Design review: a 72-residue minibinder against a kinesin light chain

The target is kinesin light chain from a Sordariomycetes fungus, possibly one domain of it; the protein helps link the kinesin motor to its cargo.

Target sequence: MGDYLKAEGLMQRAVRIRIKVLGHEHHDTLTSMNNLALTYRNQGRWKEAEKLQVQVMETRRSVLGEEHPSTLASMDNLAFIWKDQKRWDDVTQLLQDCARRRKKVLGINHPDAVASASALLKWKLDFT

Starting binder: DKNKEYSPEKYIKFEKGKEYYVFRLYENGKLIWEKAIPSEEFGKAEVDTLYDKETKNLIIFYDGKVKIIPVN

The site lies on target helices. A greasy patch (A7, L10, M11, A14) sits beside polar residues (T31, S32, N34, N35, N42) and the positive charges of R13, R18 and R60. At the start, the binder's L50, I59, F61 and V66, all on strands, covered the patch. Its loop acids E46 and D48 paired with R60 and R18, and D52 paired with R13. The backbones of D63 and G64 hydrogen-bonded to N35, with further bonds to N42 and T39 respectively.

Every structure here, and every verdict on binding, was computed; nothing was measured. Each mutant was compared with the running best, and only one that ranked better replaced it.

1. The first mutant carried V47S and I59R. V47, in a loop, only grazed T31 on the target, while I59, on a strand, packed against L10. The mutant ranked worse, and the running best stayed as it was. No reliable pose came back, so its new contacts are unknown. A likely reason is that I59R set a charged side chain against greasy L10.

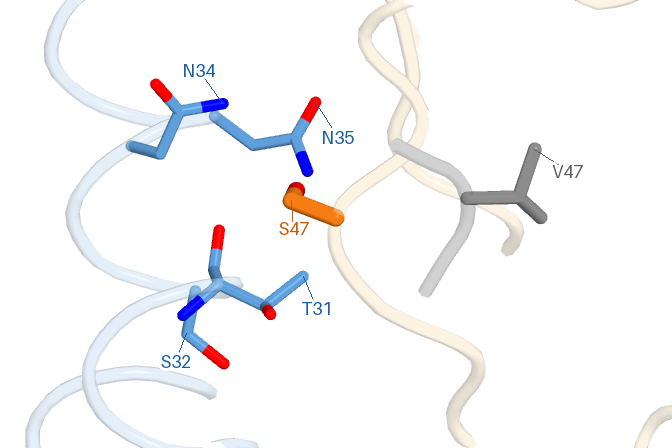
Close-up of V47S laid onto the earlier pose, with the old side chain gray, the new one orange and target residues T31, S32, N34 and N35 blue. Here and below, any dashes link polar atoms that lie close in one sampled model; the description keeps to bonds found in a majority of the models.

2. F61K and Y62H came next, neighbors on a strand. F61 packed on L10, M11, A14 and N35, the broadest contact in the design; Y62 just brushed N35. This pair also ranked worse and was dropped. The prediction gave no dependable placement for either new residue. Lysine's charge probably suited the greasy patch poorly, though Y62H may have contributed.

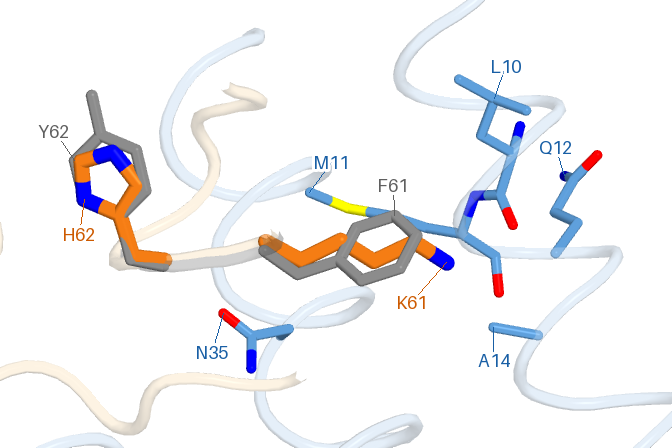
Close-up of F61K and Y62H laid onto the earlier pose, near target residues L10, M11, Q12, A14 and N35.

3. The next mutant combined two loop mutations, D48H and D63Q. D48 formed a salt bridge with R18, hydrogen-bonded to S32 and packed on T31. D63 reached N35 and N42 through its backbone. The mutant ranked far worse and was set aside, with its pose too uncertain to read. Losing the acid opposite R18 is a plausible cause, but D63Q was never separated from it.

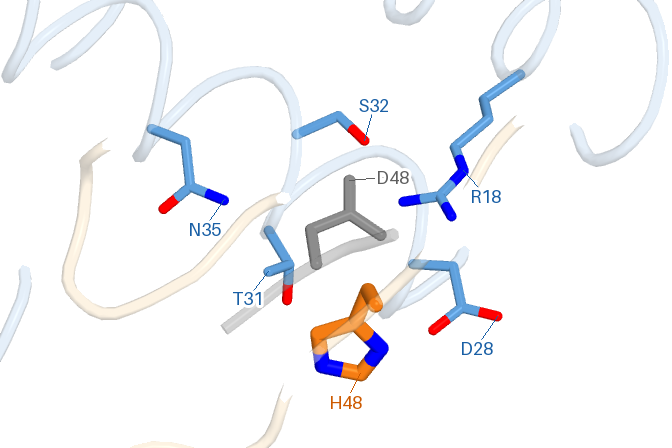
Close-up of D48H, with target residues R18, D28, T31, S32 and N35.

4. D48E and F61Y were milder on paper: one kept the negative charge facing R18, S32 and T31, and the other kept an aromatic ring over L10, M11, A14 and N35. Even so, the mutant ranked far worse and the running best held. Its interface could not be placed with confidence. Perhaps the longer acid or the added hydroxyl fitted badly; the pair doesn't say which.

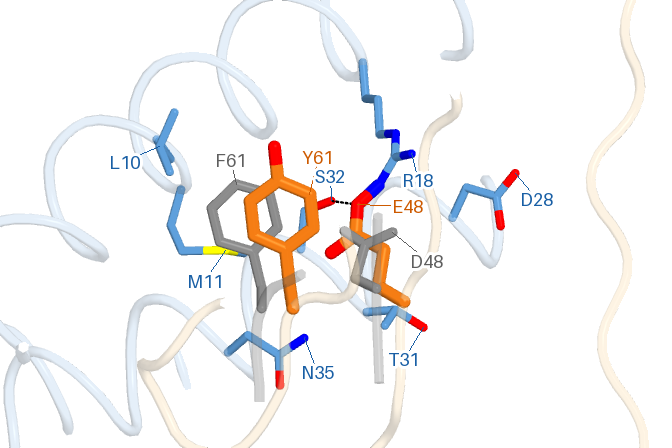
Close-up of D48E and F61Y, with target residues L10, M11, R18, D28, T31, S32 and N35.

5. Two lysines were then introduced, E46K and L50K. E46, in a loop, bridged R60, hydrogen-bonded to N34 and met N35 through its backbone; L50, on a strand, packed on A14. The result ranked far worse and was not kept. No trustworthy pose emerged. E46K would replace attraction to R60 with repulsion, and L50K would bring charge to a greasy spot, so either could be to blame.

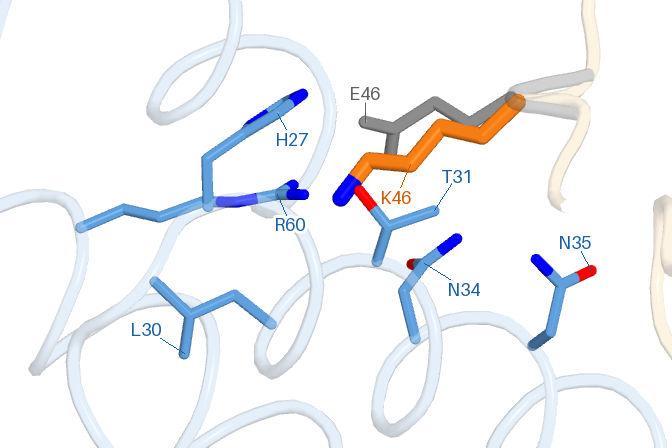
Close-up of E46K laid onto the earlier pose, near target residues H27, L30, T31, N34, N35 and R60.

6. D63V and V66I were tried together. D63 used its backbone to bond N35 and N42, and V66, on a strand, packed on A7. The mutant ranked worse, leaving the running best in place. Its new contacts could not be determined. The old ones don't explain the drop: V66I is a small greasy-for-greasy change, and D63's listed bonds came from its backbone.

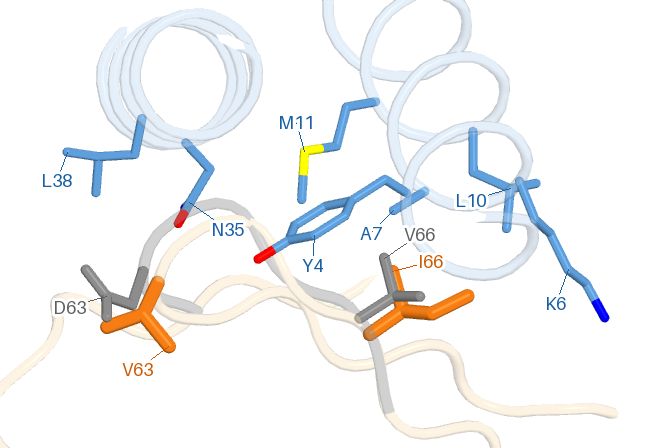
Close-up of V66I and D63V, with target residues Y4, K6, A7, L10, M11, N35 and L38.

7. V66I returned, this time with D48Y. D48 still held R18 by a salt bridge, touched T31 and hydrogen-bonded to S32; V66 still sat on A7. This version ranked far worse and went no further, again without a usable pose. Tyrosine is neutral and cannot replace the salt bridge to R18, which may account for much of the loss.

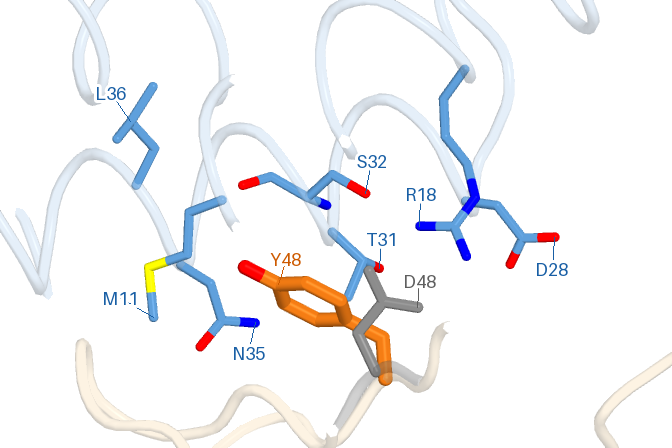
Close-up of D48Y laid onto the earlier pose, near target residues M11, R18, D28, T31, S32, N35 and L36.

8. The next mutations were E9D and F61P. E9, in a loop, had no steady contact with the target, whereas F61 covered L10, M11, A14 and N35. The mutant ranked far better and became the running best, so D9 and P61 were carried forward. P61 kept only M11 and N35, while L50 now packed on L10 and M11. E46 lost its bond to N34, T49 its backbone bond to R18, and D52 its bridge to R13. The count of contacts doesn't explain the gain. L50's wider greasy contact may have helped, and E9D can't be ruled out.

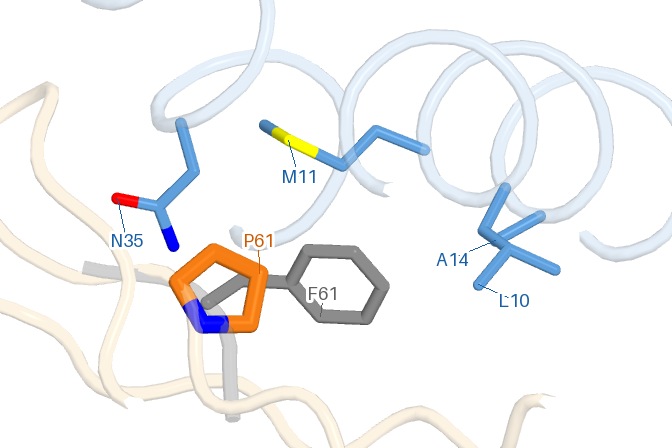
Close-up of F61P, with target residues L10, M11, A14 and N35.

9. On this new background came E46M and E54P, both in loops. E46 kept its bridge to R60 and its backbone bond to N35; E54 lightly touched K6. The mutant ranked far worse and was discarded, its pose unresolved. Methionine has no charge to offer R60, a likely part of the loss, though E54P was present too.

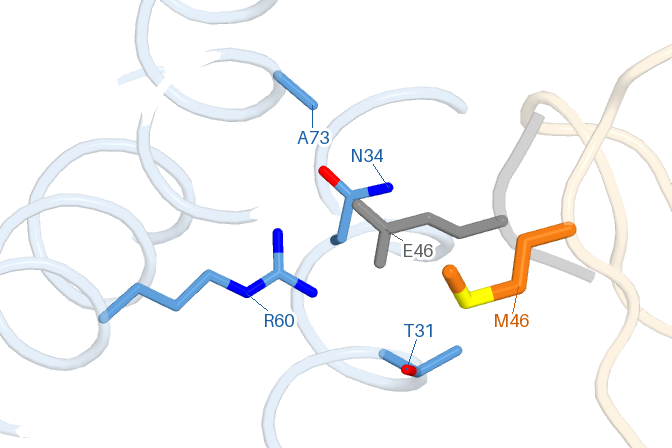
Close-up of E46M, with target residues T31, N34, R60 and A73.

10. E46D and P61A both shortened or trimmed a side chain. E46 bridged R60 and bonded N35 through its backbone; P61 packed on M11 and N35. The pair ranked far worse, so neither was kept, and no firm pose was available. Aspartate keeps the charge but is shorter, so it may not have reached R60 as well; alanine also offers less surface than proline.

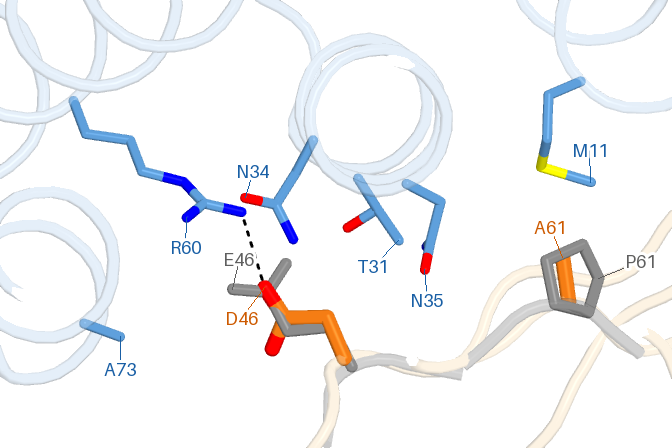
Close-up of E46D and P61A, with target residues M11, T31, N34, N35, R60 and A73.

11. Two tyrosines followed, E46Y and E54Y, replacing the partner of R60 and N35 and the residue grazing K6. The mutant ranked far worse and was rejected. Here the binder shifted: Y46 packed on T31, and Y54 made no steady contact. I59 gained L10 and G64 a backbone bond to T39, but K44 lost its bridge to D112, D48 its bond to S32, and L50 its packing on L10. Neutral tyrosine could not restore the charge pairing with R60, a probable factor.

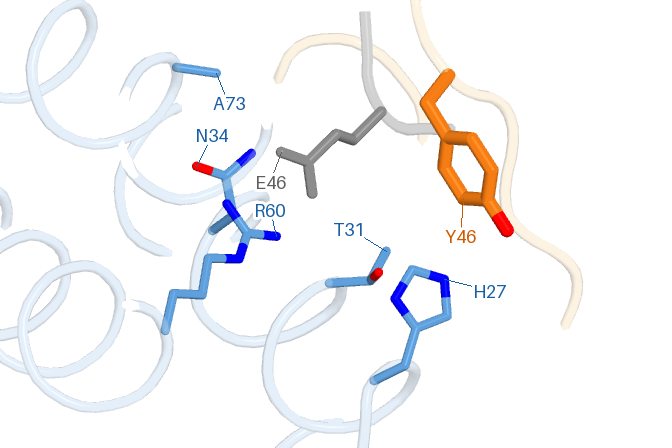
Close-up of E46Y, with target residues H27, T31, N34, R60 and A73.

12. T49V and D63G changed two loop residues with light contacts: T49 grazed R18, and D63 grazed N35, L38 and N42. The mutant ranked better and became the running best, carrying V49 and G63 forward. Both new residues still only grazed the same partners. L50 regained A14, while D48 lost its bond to S32. The extra greasy contact at L50 may have helped, but the two mutations were not tested apart.

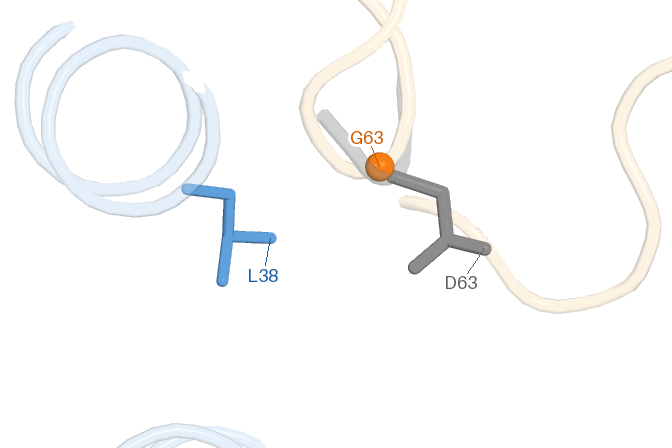
Close-up of D63G, with target residue L38.

13. D1S and E5N lay in loops near the start of the chain. D1 brushed L22; E5 packed on I17 and formed a salt bridge with R18. The mutant ranked about the same, and the running best was retained. Neither new residue held a steady contact, and T55 lost its packing on K6, while I59 gained L10. That gain may have offset the losses, but the contacts don't settle it.

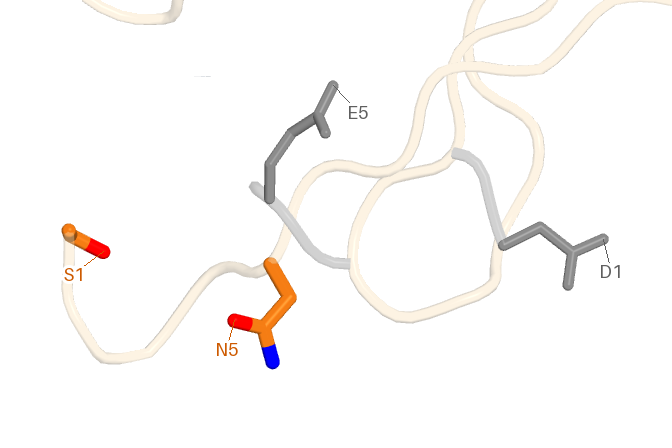
Close-up of E5N and D1S, with the old binder laid onto the new pose and no target residue close enough to be drawn.

14. A45G and P61F were paired next. A45, in a loop, had no steady contact; P61 packed on M11 and N35. The mutant ranked far worse and was not adopted. The binder shifted, and F61 packed on L10 and M11 but not N35. Y6 gained contacts with R18 and E46 a hydrogen bond to T31, yet L50 left L10 and M11, and D52 lost its bridge to K6. Phenylalanine's bulk may have displaced L50, though A45G could have contributed to the shift.

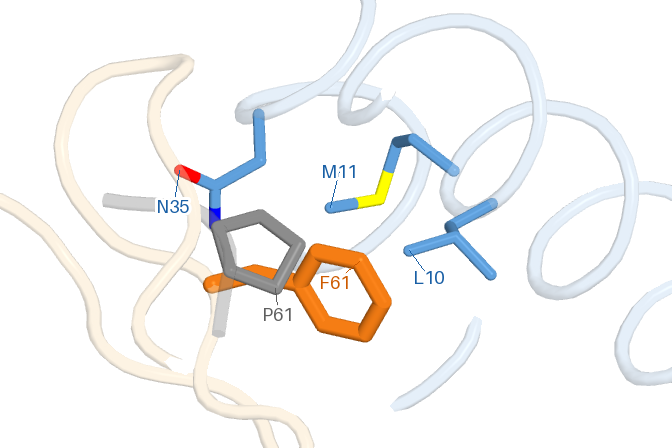
Close-up of P61F, with target residues L10, M11 and N35.

15. L50K was tried again, now with G63R. L50 packed on L10, M11 and A14, and G63 grazed N35, L38 and N42. The mutant ranked far worse and was dropped, with no clear pose to inspect. A charged lysine in the middle of that greasy patch is a likely cause, with the bulky, charged G63R a possible second one.

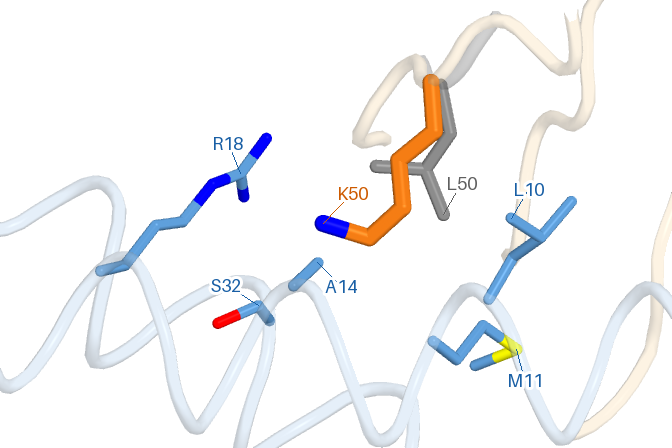
Close-up of L50K laid onto the earlier pose, near target residues L10, M11, A14, R18 and S32.

16. K44A and Y62D came together. K44, in a loop, formed a salt bridge with D112, and Y62 grazed N35. This mutant ranked far worse, and the running best was unchanged. The pose moved: A44 merely skimmed L38, and D62 had no steady contact. E46 gained T31 and N34, and I59 gained L10, but L50 left L10 and M11, and D52 lost K6. Alanine cannot pair with D112, which may have contributed.

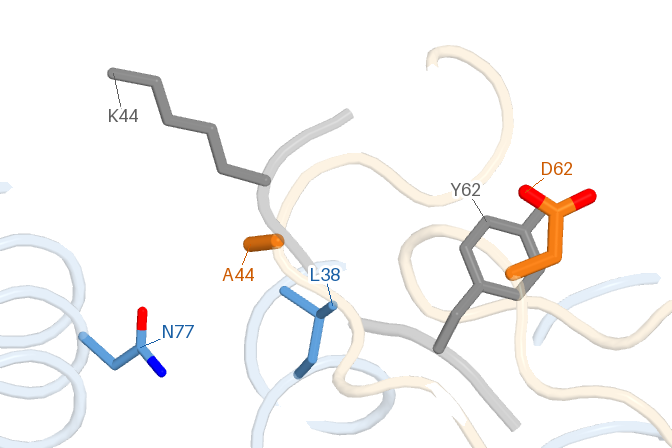
Close-up of K44A and Y62D, with the old binder laid onto the new pose and target residues L38 and N77.

17. P61F was tested once more, alongside T55S. P61 packed on M11 and N35, and T55, in a loop, packed on K6. The mutant ranked far worse and was left out. F61 now reached L10, M11 and N35, and E46, D48 and G63 gained hydrogen bonds to N34, S32 and N35. Against that, S55 lost K6 and I59 lost A7. On contacts alone this looks no poorer, so they don't explain the result.

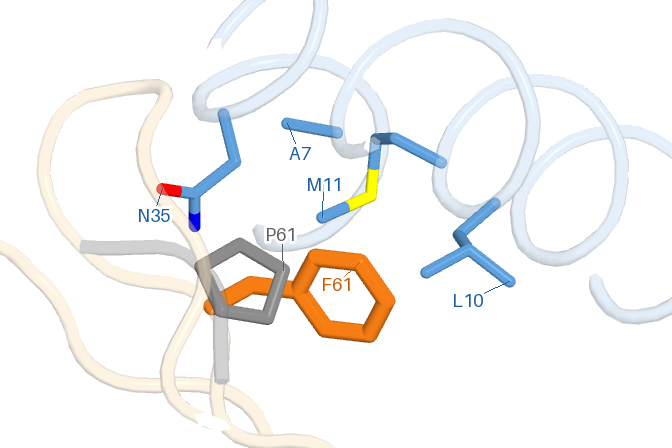
Close-up of P61F, with target residues A7, L10, M11 and N35.

The overall best is therefore the mutant from paragraph 12, which carries E9D, T49V, F61P and D63G and ranked far better than the start.

Final binder: DKNKEYSPDKYIKFEKGKEYYVFRLYENGKLIWEKAIPSEEFGKAEVDVLYDKETKNLIIPYGGKVKIIPVN

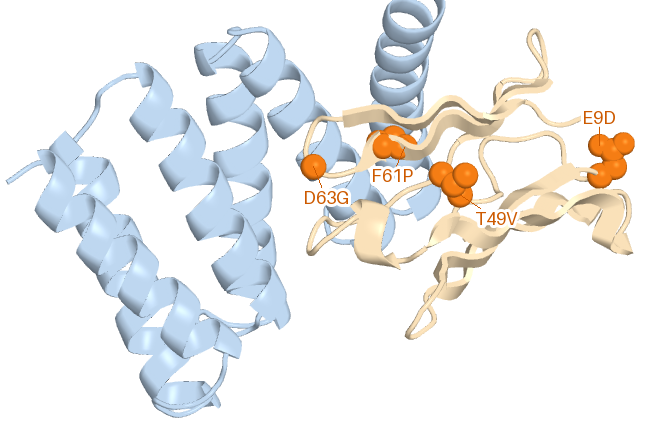
The whole final complex, with the target pale blue, the binder pale orange and the side chains that differ from the start shown as orange spheres.

What this target wants, as far as the predictions go, is a greasy center framed by well-placed charges. In the final model, L50 covers L10, M11 and A14. The predictions favor keeping it greasy: both mutants with lysine there ranked far worse, though each carried a second mutation. I59, on A7, probably belongs to the same core, and arginine there fared poorly in a pair.

Around that core, the predictions favor glutamate at 46, facing R60, and aspartate at 48, facing R18. Lysine, methionine, aspartate and tyrosine all fared badly at 46, as did histidine, glutamate and tyrosine at 48. Charge alone therefore seems insufficient, and length may matter too, but every one of these tests was paired. K44, facing D112, is also worth keeping, on thinner evidence.

Position 61 favors proline. Phenylalanine ranked far worse in both later pairs despite touching more of the patch, so adding contact there is a poor guide. Position 63 did well as glycine beside T49V, while glutamine, valine and arginine all appeared in losing pairs. E5 looks more tolerant, since losing its contacts left the ranking about the same. The next useful step would be to test the paired mutations singly, above all E9D against F61P and T49V against D63G.